# A nanobody against a PemK/MazF family toxin

Our target was a type II toxin-antitoxin system toxin of the PemK/MazF family, from Euzebyales: MVSRGEIHWHEVEEAGRRPVLVLTADALAPVLRRVLVAGLTTTVRGVDTEVAVGSDDGLPRDGAVNLLDVRGVPAALLVERLAVLRPDRMRAVWTRWRSPPDADR

Our starting binder was this 125-residue nanobody: QVQLVESGGGSVQAGGSLRLSCAASGRTGGILVMAWFRQAPGKERENVAVIIIMTGITYYAESVKGRFTISRDNAKNTVYLQMNSLKPEDTAVYYCAALTFGGTPSGRGGPYDYWGQGTQVTVSS

Computed backbone of the complex, before any changes:
Amino acid sequence: MVSRGEIHWHEVEEAGRRPVLVLTADALAPVLRRVLVAGLTTTVRGVDTEVAVGSDDGLPRDGAVNLLDVRGVPAALLVERLAVLRPDRMRAVWTRWRSPPDADR
Amino acid sequence: QVQLVESGGGSVQAGGSLRLSCAASGRTGGILVMAWFRQAPGKERENVAVIIIMTGITYYAESVKGRFTISRDNAKNTVYLQMNSLKPEDTAVYYCAALTFGGTPSGRGGPYDYWGQGTQVTVSS
Repeated sequence: MVSRGEIHWHEVEEAGRRPVLVLTADALAPVLRRVLVAGLTTTVRGVDTEVAVGSDDGLPRDGAVNLLDVRGVPAALLVERLAVLRPDRMRAVWTRWRSPPDADR
Repeated sequence: QVQLVESGGGSVQAGGSLRLSCAASGRTGGILVMAWFRQAPGKERENVAVIIIMTGITYYAESVKGRFTISRDNAKNTVYLQMNSLKPEDTAVYYCAALTFGGTPSGRGGPYDYWGQGTQVTVSS
């Protein structure tokens, strides 16, 4: 149903819709029916755990993928595809996840 | 590459408790999620518990909610499964699994790309 690199509206009860980036196509477990996502934010702090995104990615506003906001979401609550990240942007997401500096040891 | 080693399995009477450990080594900084699975003879492998490493958010199979707790010690690169109120139905080989960023799923269940060797848990009536 969803694919890695897609940005979807996630329906959050009482909070409305939040944009999220799909990190896995497969559910974390069949019984859970949850896929791994990272949240997006328009409150960008410019830290290493954020990846800038915006109109170049098909989004209506500039913002960032927040790699500290990773969670499992029921796939049924990913209600509308908003955008698909370019492969180079998705590679930046991978790189930032590993972005704590490699220790030279 | 990530290596996962489970420990803490054994035999226990129904109603008893066990604590499993899964120590991760290698390039552990890329681990997004760790999970416990189990497989009883003649049954399909099933998820027991999931923990998102960065945030500590957990998910459980319905059959173990309230009895099992997954937790982490990030300083030791280790996750645990505390199993209380054990039942004979919990008898299985328990496997630790890890999902890494950019990894290729192993085909053993879900998106996980690294798996441990398994540890046997036997619950006798």

Let's begin with the site, numbering each chain sequentially rather than by an antibody scheme. The target offered a helix bearing V93, W94 and W97, strands carrying R34, L36 and V70 to G72, and a loop from T24 to A29. The binder's CDR1 lay against target L28, L36 and W97, CDR2 mainly covered the strands, and CDR3 reached both loop and helix. Every structure here was modeled, so read each effect on binding as a prediction.

## The target's strands and neighboring loop

We started with Y59->D in CDR2, and the binder was predicted to attach less firmly than the working design, then the starting sequence. The tyrosine had rested against target L32, R34 and G72 and hydrogen-bonded to the G72 backbone. Aspartate might seem a natural partner for R34, but it is short and has no ring, which probably cost both reach and surface. The variant could not be placed reliably, so its new contacts were unknown.

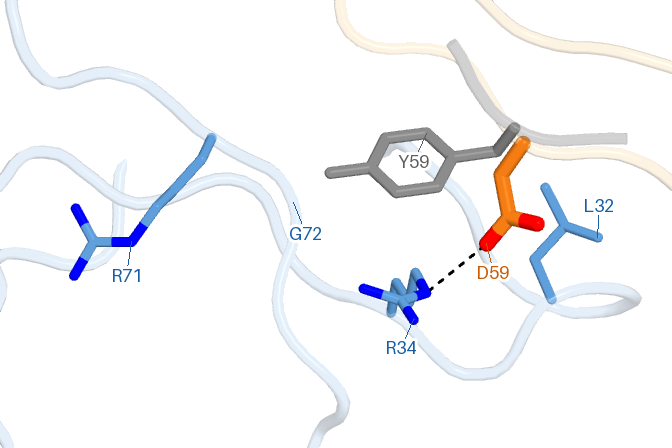
Y59->D near target L32, R34 and G72, with the old side chain gray, the new one orange and target residues blue. Here and below, any dashes link polar atoms that lie close in one sampled model; some don't hold up in repeat predictions, and the text doesn't count them.

With L99->M in CDR3, the candidate was likely on par with the working design. Methionine kept leucine's contact with target T24 and also reached L28. Binder Y59 gained contact with L28 while binder P111 lost it, which looked like an even trade. We kept leucine.

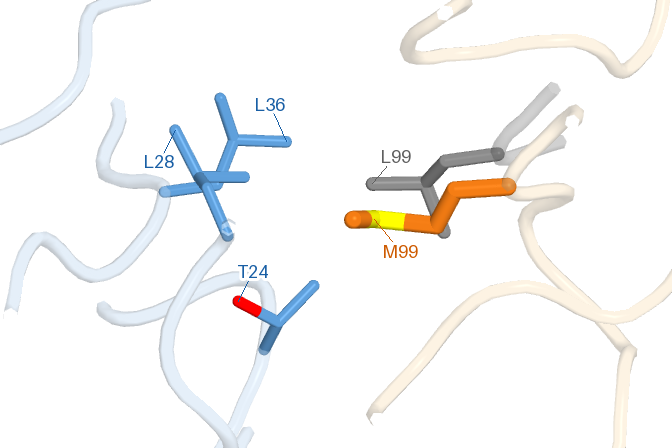
L99->M beside target T24, L28 and L36.

Per the model, V50->T, I52->V, Y59->S and Y112->F together probably impaired recognition severely. V50 had only grazed target L28 and L32, but I52 had nestled against L36, V70 and R71, and Y112 had touched L28 and hydrogen-bonded to its backbone. This set shrank two side chains and removed both tyrosine hydroxyls. With no dependable pose, we could not divide the blame.

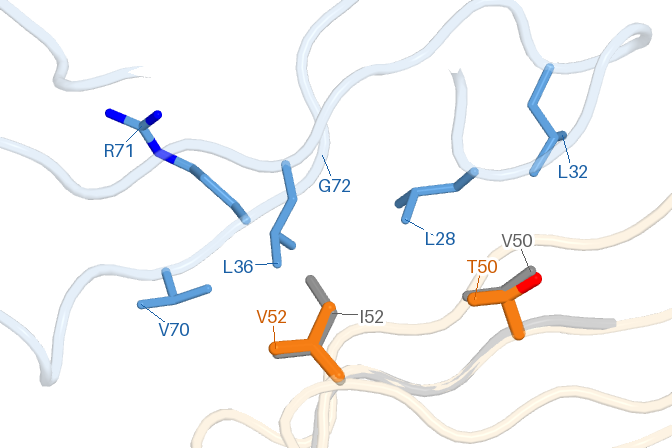
I52->V and V50->T overlaid on the earlier pose, near target L28, L36, V70 and R71.

Carrying L32->F, Y59->F, F101->L and P111->G, the binder was expected to attach far less firmly. Binder L32 had sat against target L36 and W97, F101 against V93 and W94, and P111 along the loop from T24 to L28. The complex became uncertain. Extra bulk at 32, a missing hydroxyl at 59, a lost aromatic ring at 101 and a floppier backbone at 111 were all possible causes.

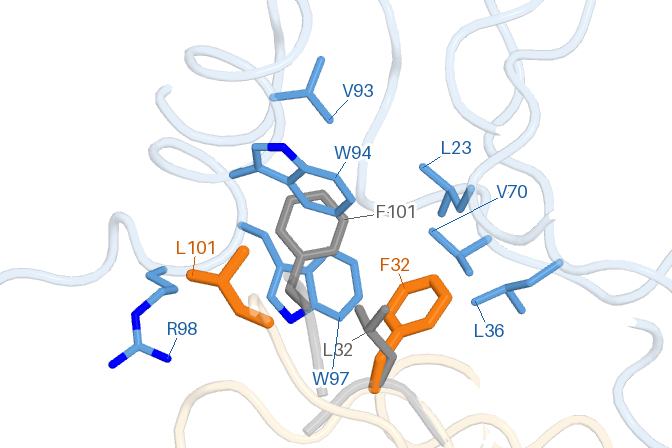
F101->L and L32->F overlaid on the earlier pose, near target L36, V93, W94 and W97.

I52->F with F101->Y likely made a much poorer binder, and no convincing pose emerged. Phenylalanine may have been too broad for isoleucine's place on the strands, or the added hydroxyl at 101 may have sat badly against the target's nonpolar V93 and W94. The working design remained the original.

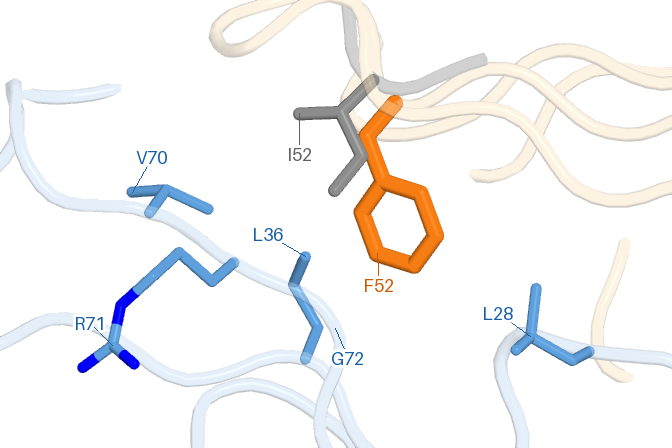
I52->F among target L36, V70, R71 and G72.

## CDR1 and the tryptophan-bearing helix

In the model, L32->I with G102->I probably left recognition intact. Isoleucine at 32 met target L36 and W97 just as leucine had, consistent with their equal size and nonpolar character. Position 102 exchanged a glancing contact with target R4 for one with W94. Neither mutation was carried forward.

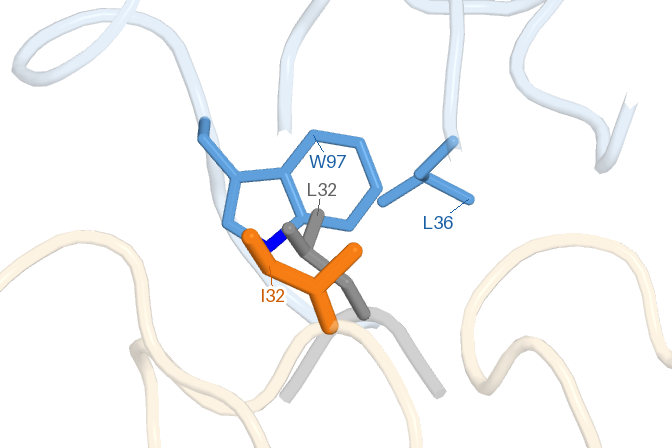
L32->I beside target L36 and W97.

With G29->F, L32->I, V33->L and Y112->S, attachment was predicted to be much weaker. G29 had skimmed target W97, and V33 had fitted against L28 and L36. Since I32 had just been tolerated, suspicion fell on crowding at 29 or 33, or on losing the tyrosine that held target L28. No reliable structure was available to settle it.

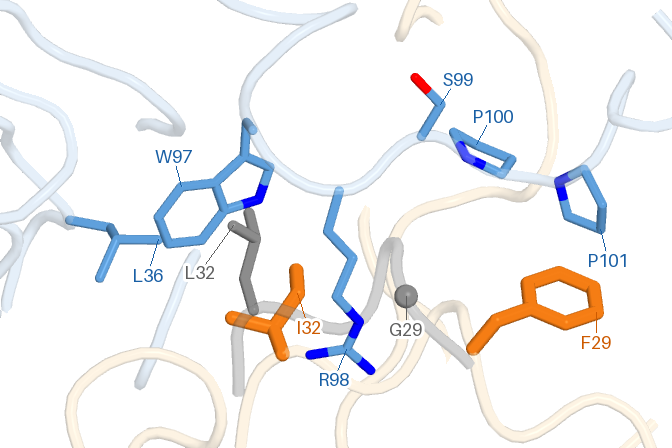
L32->I and G29->F near target L36, W97 and R98.

The pair L32->D and G102->S was also likely a far poorer binder, with no trustworthy placement. Aspartate brought a charge to the greasy spot by target L36 and W97, where shedding water would be costly. That was a plausible explanation, although the serine, replacing a glycine near target R4, could have contributed.

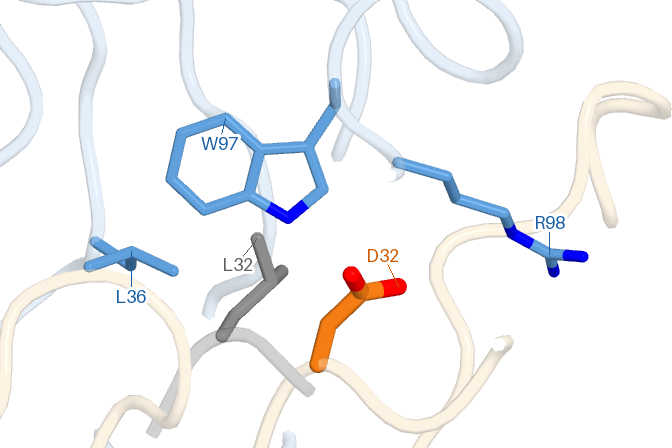
L32->D near target L36, W97 and R98.

## The CDR2 face

Per the model, I52->L alone probably impaired recognition. Leucine matches isoleucine in size but branches one carbon farther from the backbone. The variant's pose was unresolved, but the result suggested that the surface formed by target L36, V70 and R71 was sensitive to shape, in keeping with the earlier candidates containing valine or phenylalanine here.

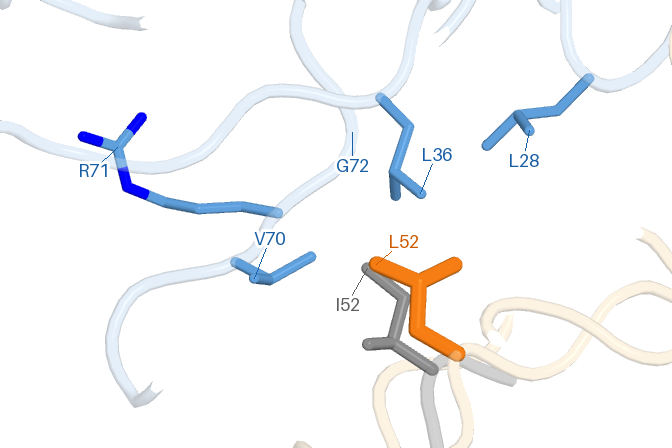
I52->L against target L36, V70 and R71.

Carrying G29->F, L32->I, M54->R and Y112->T, the binder was expected to hold less firmly. M54 had lain against target L68 and W97, so arginine put a charge into nonpolar surroundings, while threonine at 112 gave up the ring that met L28. Either could have hurt, as could the bulk at 29, and we had no credible pose to consult.

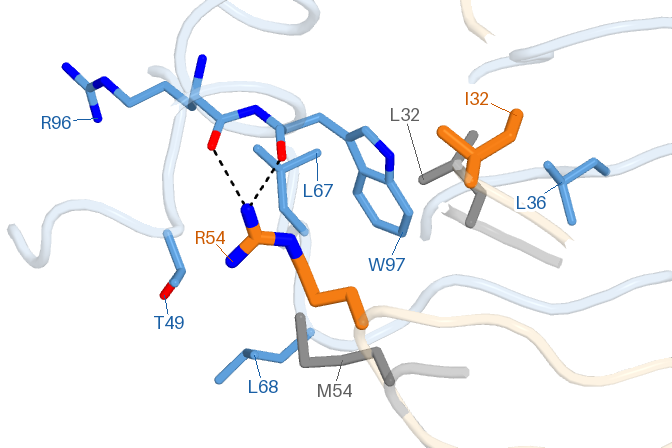
M54->R and L32->I near target L36, L68 and W97.

T55->Y with Y59->K likely gave a much poorer binder than the working design. T55 had lightly brushed target L68 and V70, perhaps leaving little room for a ring. Lysine at 59 removed the aromatic contact and brought a positive charge toward target R34. Both explanations remained inferences, as the model could not settle on a complex.

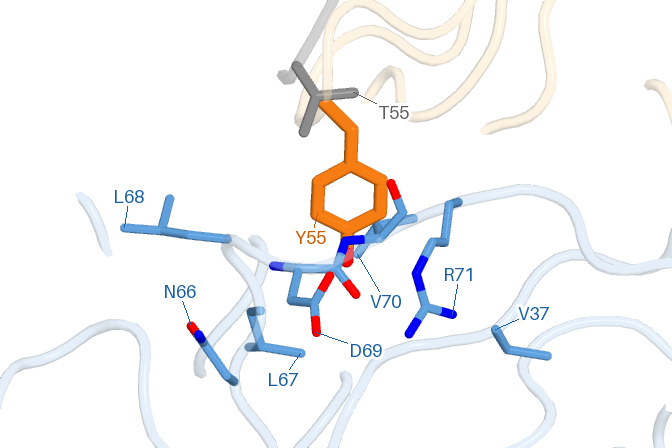
T55->Y overlaid on the earlier pose, near target L68, V70 and R71.

According to the model, L32->V with Y59->N probably damaged recognition badly, and the placement was again unreliable. Valine offered less surface to target L36 and W97. Asparagine can donate a hydrogen bond, but was probably too short to stand in for tyrosine at the target's G72.

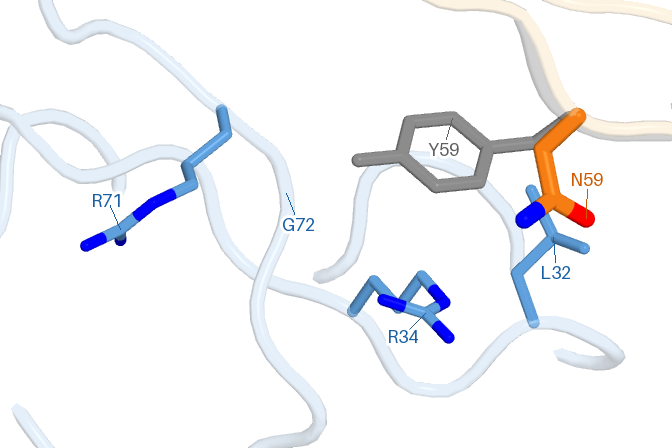
Y59->N overlaid on the earlier pose, near target L32, R34 and G72.

With V50->A and I57->T, the binder was predicted to attach less firmly. The original residues had made only light contact, V50 with target L28 and L32, and I57 with V70 and R71. Such contacts did not readily explain the loss, and no clear pose was found. Perhaps these side chains helped support CDR2. We still had the starting sequence as our working design.

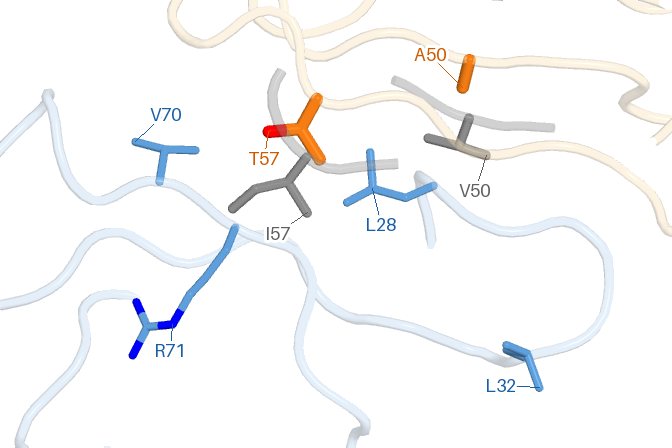
V50->A and I57->T near target L28, L32, V70 and R71.

## Around target L28, L36 and W97

L32->M in CDR1 likely made a better binder than the working design. Methionine touched the same target residues as leucine, L36 and W97, so new partners did not explain the gain. Its longer, unbranched and flexible side chain may simply have settled more comfortably against them. This candidate became the working design.

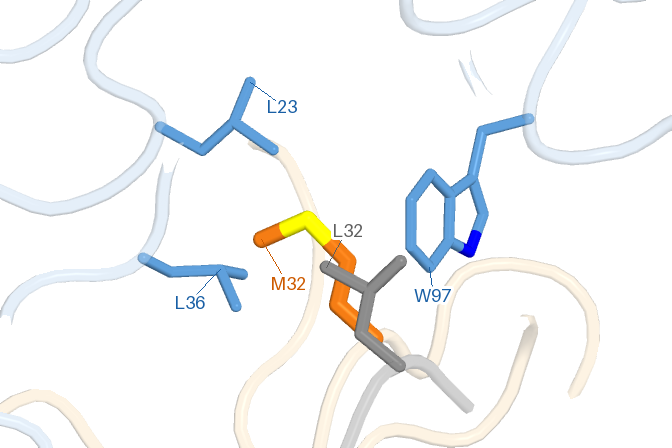
L32->M near target L23, L36 and W97.

Per the model, adding V33->K and G103->E probably impaired recognition severely. Lysine replaced a small nonpolar residue tucked against target L28 and L36, an awkward home for a charge. Glutamate might have paired with target R4, which G103 had grazed, but without a dependable pose we saw no evidence of that.

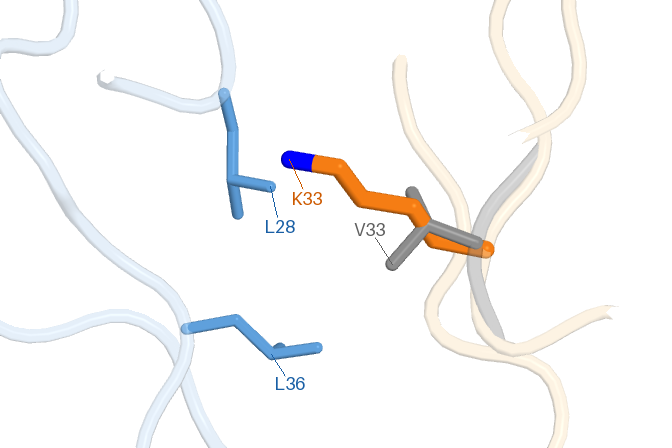
V33->K overlaid on the earlier pose, beside target L28 and L36.

Carrying G30->N and Y59->H, the binder was expected to attach far more weakly. G30 had passed close to target W94 and W97, where a side chain might intrude. Histidine kept a ring at 59 but lacked tyrosine's reach toward target G72. The binding arrangement was uncertain, and neither mutation could be singled out.

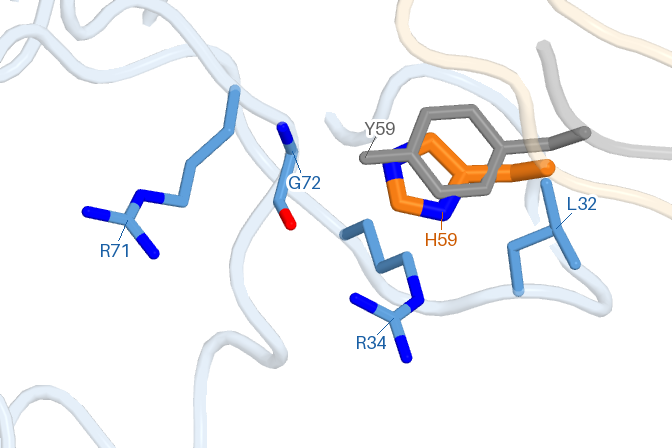
Y59->H near target L32, R34 and G72.

M54->I gave a candidate likely on par with the working design. In that design, methionine had touched target L67 and W97; isoleucine kept W97 and traded L67 for V70. One nonpolar contact apparently substituted for another, and we stayed with methionine.

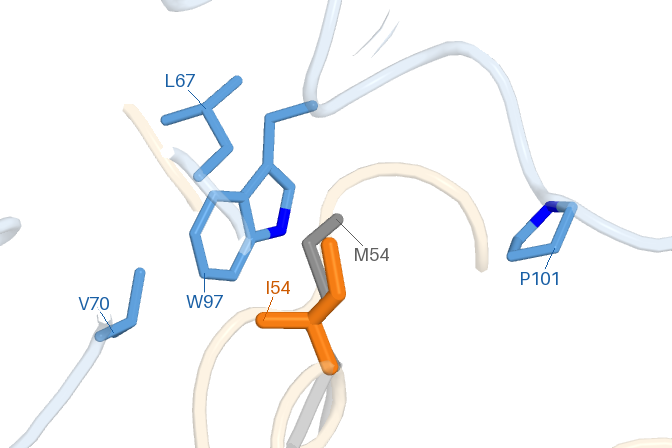
M54->I among target L67, V70 and W97.

## CDR3 between helix and loop

In the model, G102->K with G109->L probably enhanced recognition. G102 had only skirted target R4, whereas lysine lay against W94, plausibly using its long hydrocarbon stem on the indole ring. Leucine at 109 brushed target L28, A29 and P30, where glycine had made no steady contact. The backbone of binder F101 also gained a hydrogen bond to target R4, while binder P111 lost contact with A27. We could credit only the pair, and both joined M32 in the working design.

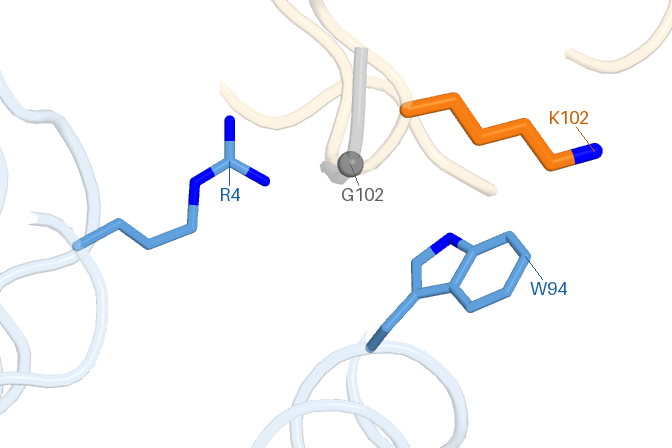
G102->K near target R4 and W94.

Carrying M54->I, L99->N, R108->P and P111->I as well, the binder was predicted to attach more firmly. Position 54, by then touching target W97, P100 and P101, shifted to V70 and W97. Proline at 111 had retained only target T24, but isoleucine spanned T24, D26 and L28, and binder Y59 gained L28 too. At 99, faint contacts with target T24, L28 and L36 dwindled to T24, while 108 still just grazed P30. Since M54->I alone had been neutral earlier, fuller coverage of the loop was an appealing explanation, though nothing isolated it. All four mutations were kept.

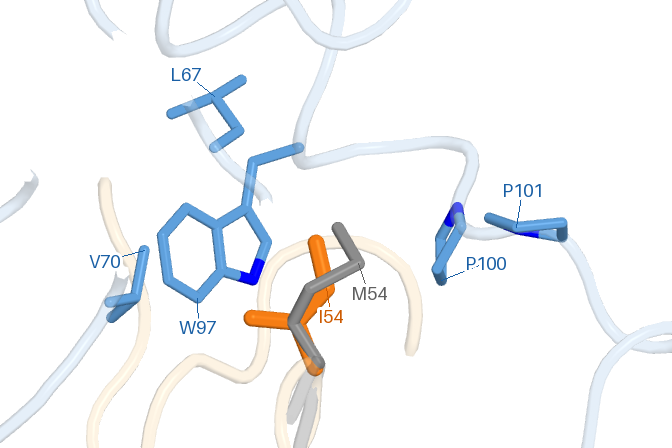
M54->I near target V70, W97, P100 and P101.

## The interface as a whole

That candidate was the best overall, combining L32->M, M54->I, L99->N, G102->K, R108->P, G109->L and P111->I: QVQLVESGGGSVQAGGSLRLSCAASGRTGGIMVMAWFRQAPGKERENVAVIIIITGITYYAESVKGRFTISRDNAKNTVYLQMNSLKPEDTAVYYCAANTFKGTPSGPLGIYDYWGQGTQVTVSS

It was predicted to bind far better than the starting nanobody, although its modeled interface was only moderately confident.

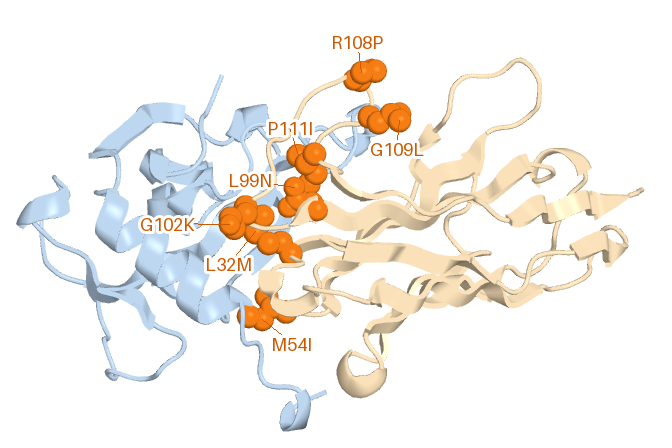
The whole final complex, with the target pale blue, the binder pale orange and side chains that differ from the start as orange spheres.

So what did this target want? The predictions favored well-fitted nonpolar side chains over its L36, V70 and W97: methionine at binder position 32, valine at 33, isoleucine at 52, and methionine or isoleucine at 54. Around that core, they favored keeping binder Y59 and Y112, each combining ring contact with a hydrogen bond to the target backbone, at G72 and L28 respectively. Binder I31 and T55 added hydrogen bonds to target W97 and V70.

In CDR3, the favored design placed aromatic F101 against target M90, V93 and W94, long K102 against W94, and nonpolar I111 along T24, D26 and L28. The support for these came from contacts and combined mutations rather than single changes.

The predictions argued against replacing binder Y59 or reshaping I52, even to leucine. More tentatively, they argued against charges at 32, 33 or 54, bulk at the CDR1 glycines, and trimming V50, I57 or Y112. Binder R27 also remained near the like charge of target R98, an untested liability. Above all, they favored closer nonpolar contact that left the tyrosines' hydrogen bonds in place.